A minibinder against an Actinomyces 4'-phosphopantetheinyl transferase superfamily protein

The starting design is a 65-residue minibinder, built from strands and a helix, that sits across helices and loops of a 4'-phosphopantetheinyl transferase superfamily protein from Actinomyces. All structures and effects on binding described here are computed, not measured.

Target sequence: MTNLQFLIGGLTRYGLVAIESFSPLQCILFPEEIAYLEGASFARRSEFKTVRRLAAEALATLNIRRPIMVPSYGGAPTWPTEVIGSLTHCKGYAAAAIAYRAIVDAIGIDAERNIPVTSRTFQIATNKTEQEYLDTVTSIDPTITNRLLLSAKESAFKAWFPKEHKKLLLRDIRIEIHAGGSFCAKLPIGGRTCSLHYGRWMRSADLLITAFIVPSGEWPTRD

Starting design: MDVDLKRLPDGSYVLVVEDDDGVVERPVSPSSAQEIERGEWGLVMFYDPKRNRSVLILLPPSERR

The two are predicted to dock like this:
């Protein structure tokens, strides 16, 4: 069982697929993808191949061939029409999660190594309400909370962006982390702040993984 | 990404940005340094299609739209 499958285990029986790797993977790329990587570093090419291989393996569990996956102008990575998904990479780790759009409206995943967050980064990235909330959370290991909060903001943003298509100030994403492996994200949707309780988090050694997954029909609508 | 503000011995300021690609030091004016100290600059997240991922950039208030 992968770390990500453990994190989202209740959703796997509904066609949510999660795959991970602790090693770089090879992937046969389409000519369009090779052209997209023109001028990219070796590290960037390796990241790209790895996450595309994971995407291919995840899609194969749904009997879907991996299409050409180059970013469209102004958008997230292109998935097959019936699929929604999210990819993540950090040092020595990569993961993919996908689902049918029929069962999931929004999805974001993020993985990070637990590198200390500087006081200035934390101060810029958070608001006072969030900082005060974290001071009250005594049942979560304090050595991970700042990085975990930033990871939660990123997974929430990745779910939010395809719906809203805007830049977002990081402190405008308000996170409440709970000891049981859940988190709430307060996000600006249609000009209002909405509280969304779709976050999950876990720790495996120095690896932190967050997921923000909104079931079909549950993304707030306003017009 | 990690951000810090250093004051050099000559009284000038540099903004230190550490990301996956390394550490970059960028000089900032005294007025920008005071804005940063007051927390008026913000980290803005957006999707960068050239990198195929979300990215963070530190922007003054005047450049966040």
């Amino acid at each position: 069982m992968t770390n990500l499958q453990f994190l989202i285990g209740g959703l796997t029986r509904y066609g949510l697929v999660a795959i991970e790797s602790f090693s770089p993977l090879q992937c046969i790329l389409f000519p369009e993808e090779i052209a997209y990587l023109e001028g990219a570093s070796f590290a960037r090419r390796s990241e790209f191949k790895t996450v595309r291989r994971l995407a291919a393996e995840a899609l194969a569990t749904l009997n879907i061939r991996r299409p050409i996956m180059v970013p469209s102008y102004g958008g997230a990575p292109t998935w097959p029409t019936e699929v929604i998904g999210s990819l993540t990479h950090c040092k020595g780790y990569a993961a993919a999660a996908i689902a049918y759009r029929a069962i999931v409206d929004a999805i974001g995943i993020d993985a990070e190594r637990n590198i200390p967050v500087t006081s200035r980064t934390f101060q810029i990235a958070t608001n006072k309400t969030e900082q005060e909330y974290l001071d009250t959370v005594t049942s979560i290991d304090p050595t991970i909370t700042n990085r975990l909060l930033l990871s939660a903001k990123e997974s929430a943003f990745k779910a939010w962006f395809p719906k809203e298509h805007k830049k977002l100030l990081l402190r405008d994403i308000r996170i409440e982390i709970h000891a049981g492996g859940s988190f709430c994200a307060k996000l600006p949707i249609g000009g209002r702040t909405c509280s969304l309780h779709y976050g999950r988090w876990m720790r495996s050694a120095d690896l932190l993984i967050t997921a923000f997954i909104v079931p079909s029909g549950e993304w707030p609508t306003r017009d | 990404m990690d951000v810090d503000l250093k004051r050099l011995p000559d009284g000038s300021y540099v903004l230190v940005v550490e990301d996956d690609d390394g550490v970059v030091e960028r000089p900032v004016s005294p007025s920008s340094a005071q804005e940063i100290e007051r927390g008026e600059w913000g980290l803005v997240m957006f999707y960068d299609p050239k990198r195929n991922r979300s990215v963070l950039i530190l922007l003054p208030p005047s450049e966040r739209r």

The binder's first strand and helix meet the target around Thr118 and Arg120. In the middle, binder Leu43 and Met45 pair their backbones with target Leu170 and Leu168, while binder Tyr47 rests against target Gly75 and Phe161. The turn that follows reaches target Tyr36 and Arg44.

The first design combines D2Y, I36V and P49E, and ranks lower than the start. Originally, binder Asp2 hydrogen-bonds to target Thr118 and pairs with target Arg147, binder Ile36 leans on target Arg120, and the backbone of binder Pro49 bonds to target Tyr36. The variant cannot be placed reliably, and no single substitution can be blamed.

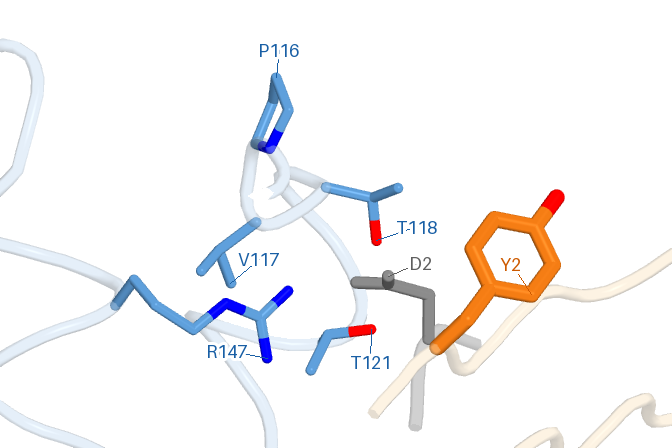
D2Y near target Thr118, Thr121 and Arg147, with the old side chain in gray, the new one in orange and target residues in blue. These views use one predicted model apiece and draw its polar contacts as dashes; the text follows the consensus of the predictions, so the two can differ.

D4E also ranks lower. Binder Asp4 forms a salt bridge with target Arg120. Glutamate keeps the charge but adds length, so reach may matter, although the new pose is too uncertain to confirm this.

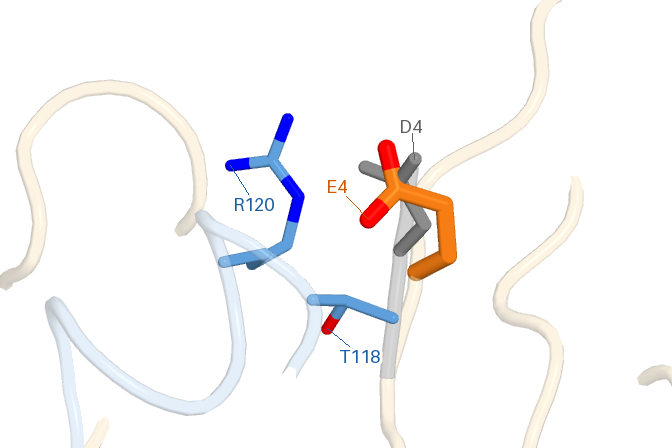
D4E beside target Thr118 and Arg120.

Together, L5I, E37Q and L43V rank lower. Binder Leu5 and Glu37 engage target Arg120 through packing and charge respectively, and binder Leu43 lies against target Ile124, Ala125 and Leu170. Removing a charge or shortening a hydrophobic side chain could each cost something, but there is no dependable pose to inspect.

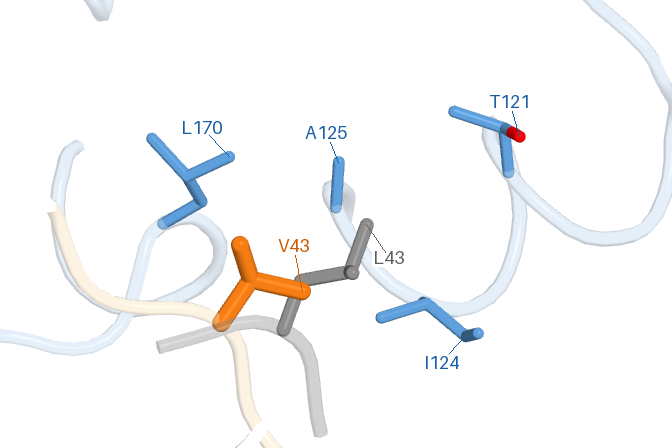
L43V among target Ile124, Ala125 and Leu170.

With D2N, P49D and K50D, the design ranks higher. Binder Asn2 gives up the salt bridge to target Arg147, keeps the bond to target Thr118, and adds hydrogen bonds to target Thr121 and the Pro116 backbone. In the turn, binder Asp49 trades the bond to target Tyr36 for contacts with target Pro71 and Ser72. Binder Lys50 only grazes target Tyr36, whereas its replacement hydrogen-bonds to it and forms a salt bridge with target Arg44. An acidic turn plausibly suits that arginine, though the gain belongs to the group. All three substitutions carry forward.

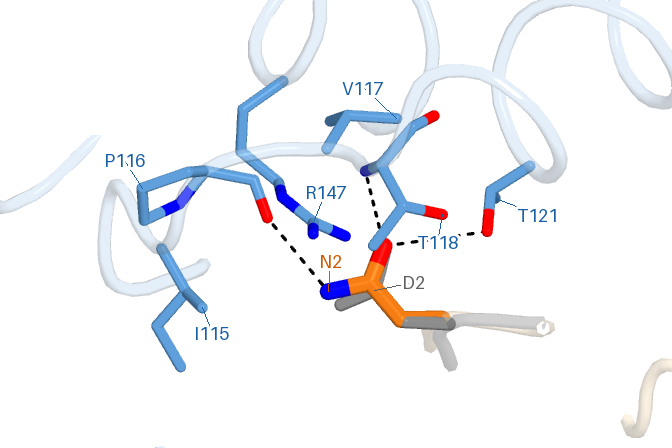
D2N with target Pro116, Thr118, Thr121 and Arg147.

R65Q, at the binder's C-terminus, ranks higher and is kept. Neither arginine nor glutamine holds a persistent contact with the target here, so the contacts do not explain the gain.

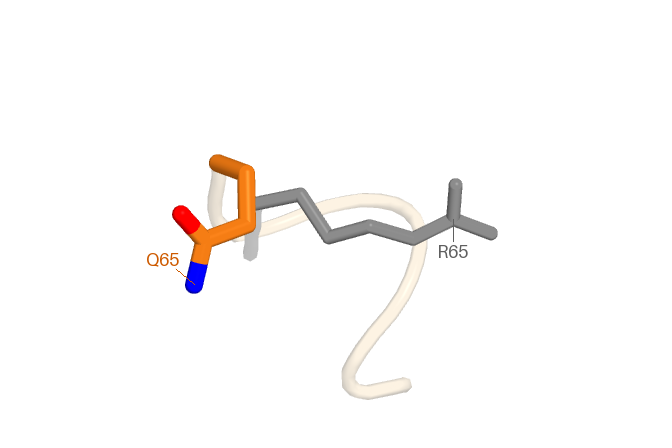
R65Q, with no target residue close enough to draw.

R53K ranks lower than the best design so far. Binder Arg53, on the fifth strand, by now only brushes target Glu154 and Lys158, and lysine finds no lasting partner. The cost may be indirect, since binder Met45 loses target Ile173 and binder Tyr47 loses target Phe157.

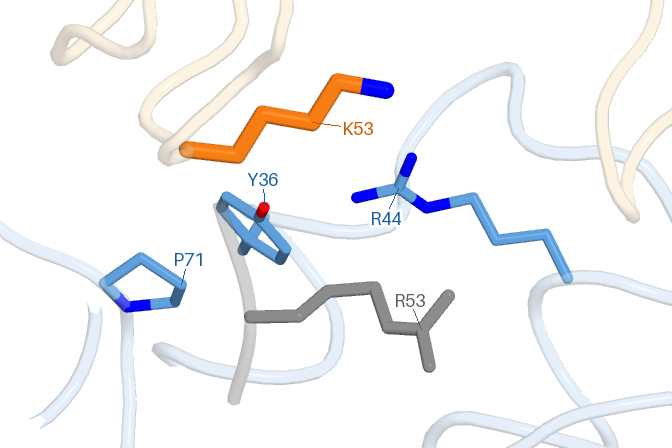
R53K, with the old binder laid onto the new pose and target Tyr36, Arg44 and Pro71 drawn.

The M45L design, altered on the fourth strand, ranks lower. Leucine retains the backbone bond to target Leu168 and the packing against target Phe157 and Leu170, but loses target Leu169 and Ile173. Methionine's longer, unbranched chain probably fits this hydrophobic patch more fully.

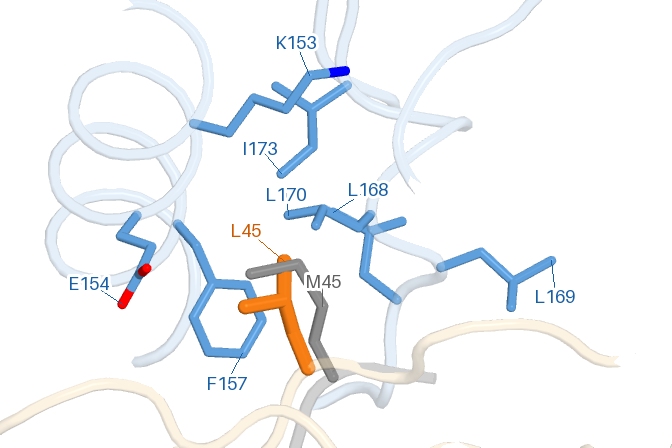
M45L among target Phe157, Leu168, Leu169, Leu170 and Ile173.

N2E ranks far lower. Binder Asn2 hydrogen-bonds to target Pro116, Thr118 and Thr121, whereas the glutamate variant has no trustworthy placement. A longer, charged side chain that cannot donate a hydrogen bond seems poorly suited to this site.

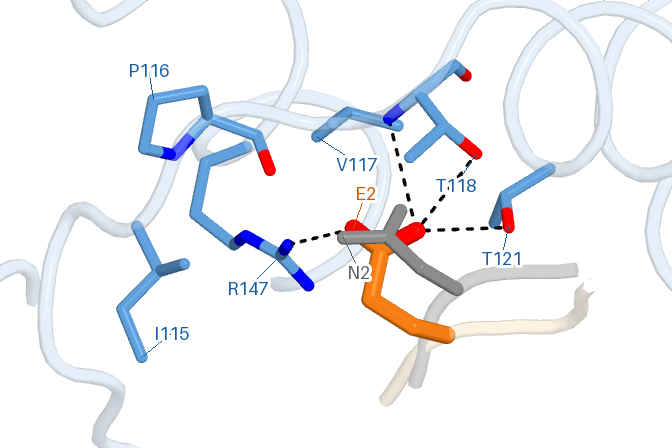
N2E near target Pro116, Thr118 and Thr121.

With L5H, the design ranks far lower. On the binder's first strand, leucine's packing against target Arg120 gives way to a hydrogen bond from histidine, and nearby binder Val3 loses its backbone bond to target Thr118. Contacts gained elsewhere apparently fail to compensate for disturbing this strand.

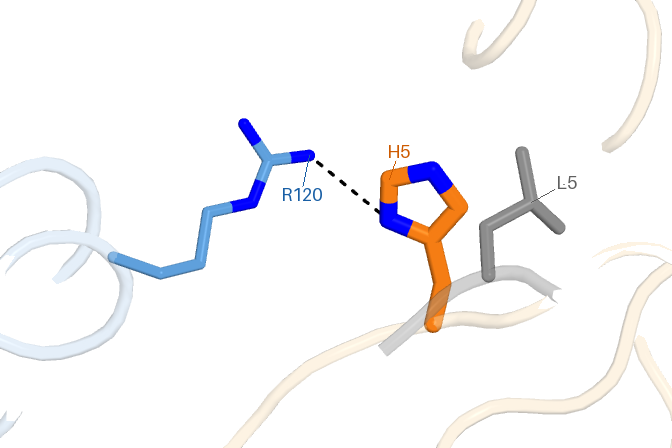
L5H beside target Arg120, with the old binder laid onto the new pose.

N2D, which restores the starting residue, ranks far lower. Aspartate regains the salt bridge to target Arg147 and bonds to target Thr118 and Thr121, but loses the target's Pro116 backbone. Asparagine's amide can donate a hydrogen bond to that carbonyl, while a carboxylate cannot, which may explain the difference. This isolated reversal supports a role for D2N in the earlier combined gain.

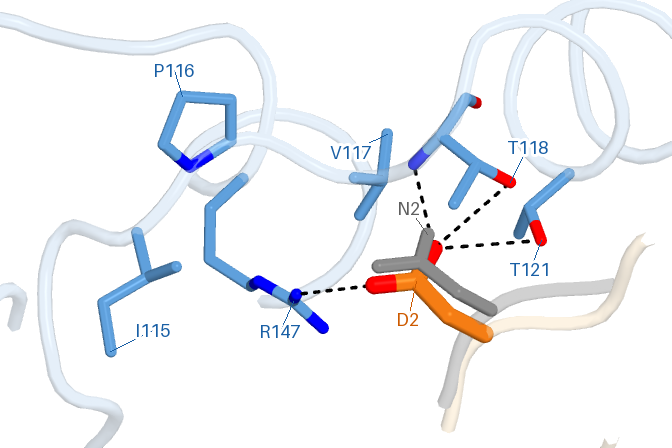
N2D with target Pro116, Thr118, Thr121 and Arg147.

Y47W ranks about level with the best design so far and is not adopted. Binder Tyr47 touches target Pro77, Phe157, Lys158 and Phe161, and tryptophan keeps only Phe161. New packing elsewhere, including binder Val44 against target Lys167, may offset the loss.

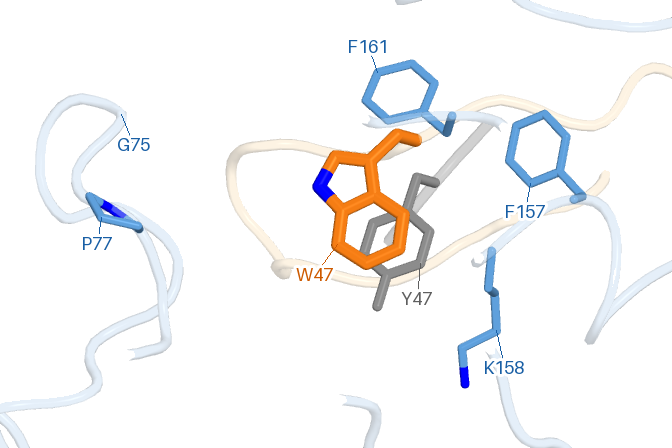
Y47W among target Pro77, Phe157, Lys158 and Phe161.

The design carrying G42L ranks far lower. Binder Gly42, on the fourth strand, makes only glancing contact with the target. Leucine reaches target Leu169, but binder Arg64 loses that same partner, and binder Leu5 and Leu58 lose target Arg120 and Ile124 respectively. The added bulk may unsettle the surrounding fit.

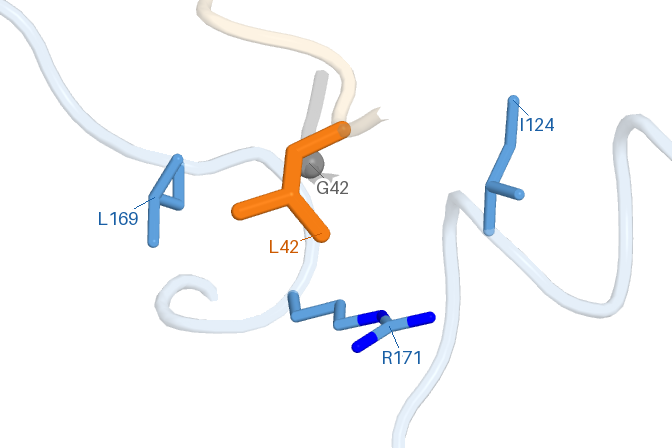
G42L near target Ile124, Leu169 and Arg171.

N52A ranks far higher and becomes the best design so far. On the binder's fifth strand, Asn52 touches target Leu87 and bonds through its backbone to target Lys158. Alanine instead nestles against target Glu154 and Lys158. Binder Ile36, Val44 and Tyr47 gain packing, although binder Asp4 and Leu5 let go of target Arg120. A small nonpolar side chain may allow closer seating without the cost of burying an amide.

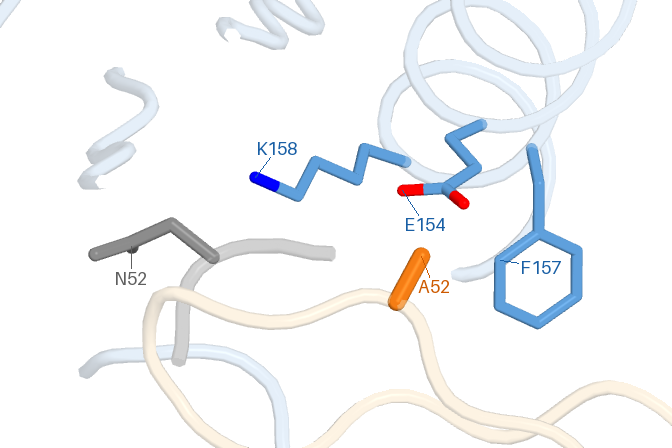
N52A beside target Glu154, Phe157 and Lys158, with the old binder laid onto the new pose.

On this background, N2I ranks far lower. Isoleucine merely skims target Thr118 and Thr121 and makes none of asparagine's hydrogen bonds. Together with the acidic variants, this suggests that the site favors a short, neutral side chain able to both donate and accept them.

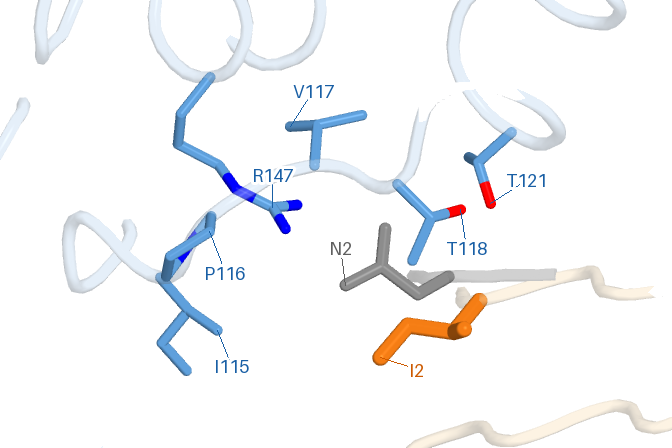
N2I near target Pro116, Thr118 and Thr121.

R51L yields a design that ranks far lower. Binder Arg51, just past the turn, sits close to the like charge of target Arg44, yet it packs against that residue and target His89 and forms a salt bridge with target Glu47. Leucine hardly reaches the latter two. The pose shifts, and binder Asp49 loses its salt bridge to target Arg44, suggesting that the binder's arginine helps position the whole turn.

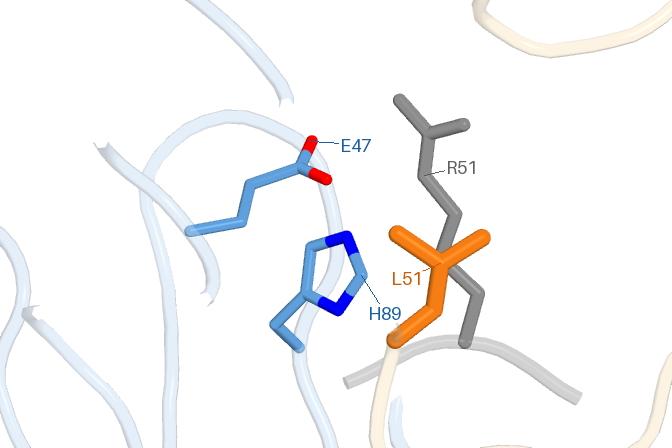
R51L with target Glu47 and His89, the old binder laid onto the new pose.

Combining I36A, Y47W and A52L gives a design that ranks lower. Binder Ala36 replaces packing against target Arg120 with a backbone hydrogen bond. Binder Trp47 keeps most of tyrosine's partners but loses target Pro162, and binder Leu52 adds target Phe157. Nearby, binder Asp48 and Asp50 lose hydrogen bonds to target Tyr36 and Lys158 respectively. Crowding around the turn is possible, but the effects cannot be separated.

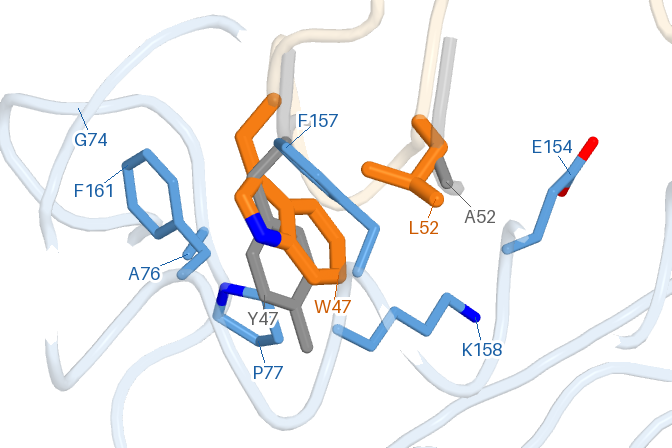
Y47W and A52L among target Pro77, Glu154, Phe157, Lys158 and Phe161.

M1F, E37F and Y47D together rank far lower, and the variant's position on the target is uncertain. Binder Met1 has little contact to lose, but binder Glu37 pairs with target Arg120, and binder Tyr47 fits between the target's Gly75 to Pro77 loop and the helix bearing Phe161. Losing either the charge or the ring could contribute.

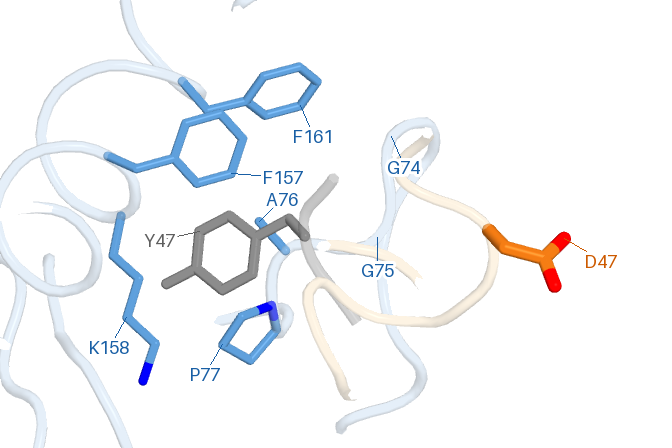
Y47D laid onto the earlier design's pose, near target Gly75, Pro77, Lys158 and Phe161.

The best design overall carries D2N, P49D, K50D, N52A and R65Q. It ranks far higher than the start, and its interface is predicted with confidence.

Final design: MNVDLKRLPDGSYVLVVEDDDGVVERPVSPSSAQEIERGEWGLVMFYDDDRARSVLILLPPSERQ

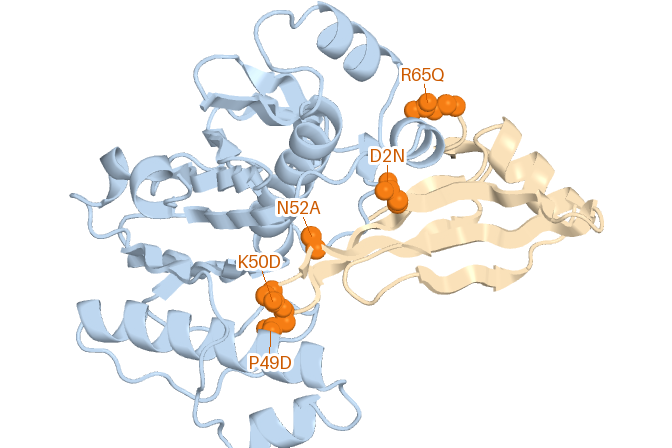
The final complex, with the target in pale blue, the binder in pale orange and side chains that differ from the start as orange spheres.

For this target, the predictions favor a central binder strand that pairs with the backbone of target Leu168 and Leu170. It presents hydrophobic Leu43 and Met45, with methionine preferred to leucine at 45, and an aromatic ring at 47. On one flank, they favor asparagine at binder position 2, bonding to target Pro116, Thr118 and Thr121. On the other, they favor a small alanine at binder position 52 and arginine at 51, facing target Glu47. The binder's acidic Asp49 and Asp50 complement target Arg44, with Asp49 also reaching target Arg52, though neither is tested alone.

The predictions disfavor acidic or hydrophobic replacements at binder position 2, leucine at 42 or 51, and histidine at 5. Even conservative swaps such as D4E and R53K rank lower, and a new salt bridge or hydrogen bond is a poor guide to predicted binding unless the contacts lost around it are also weighed.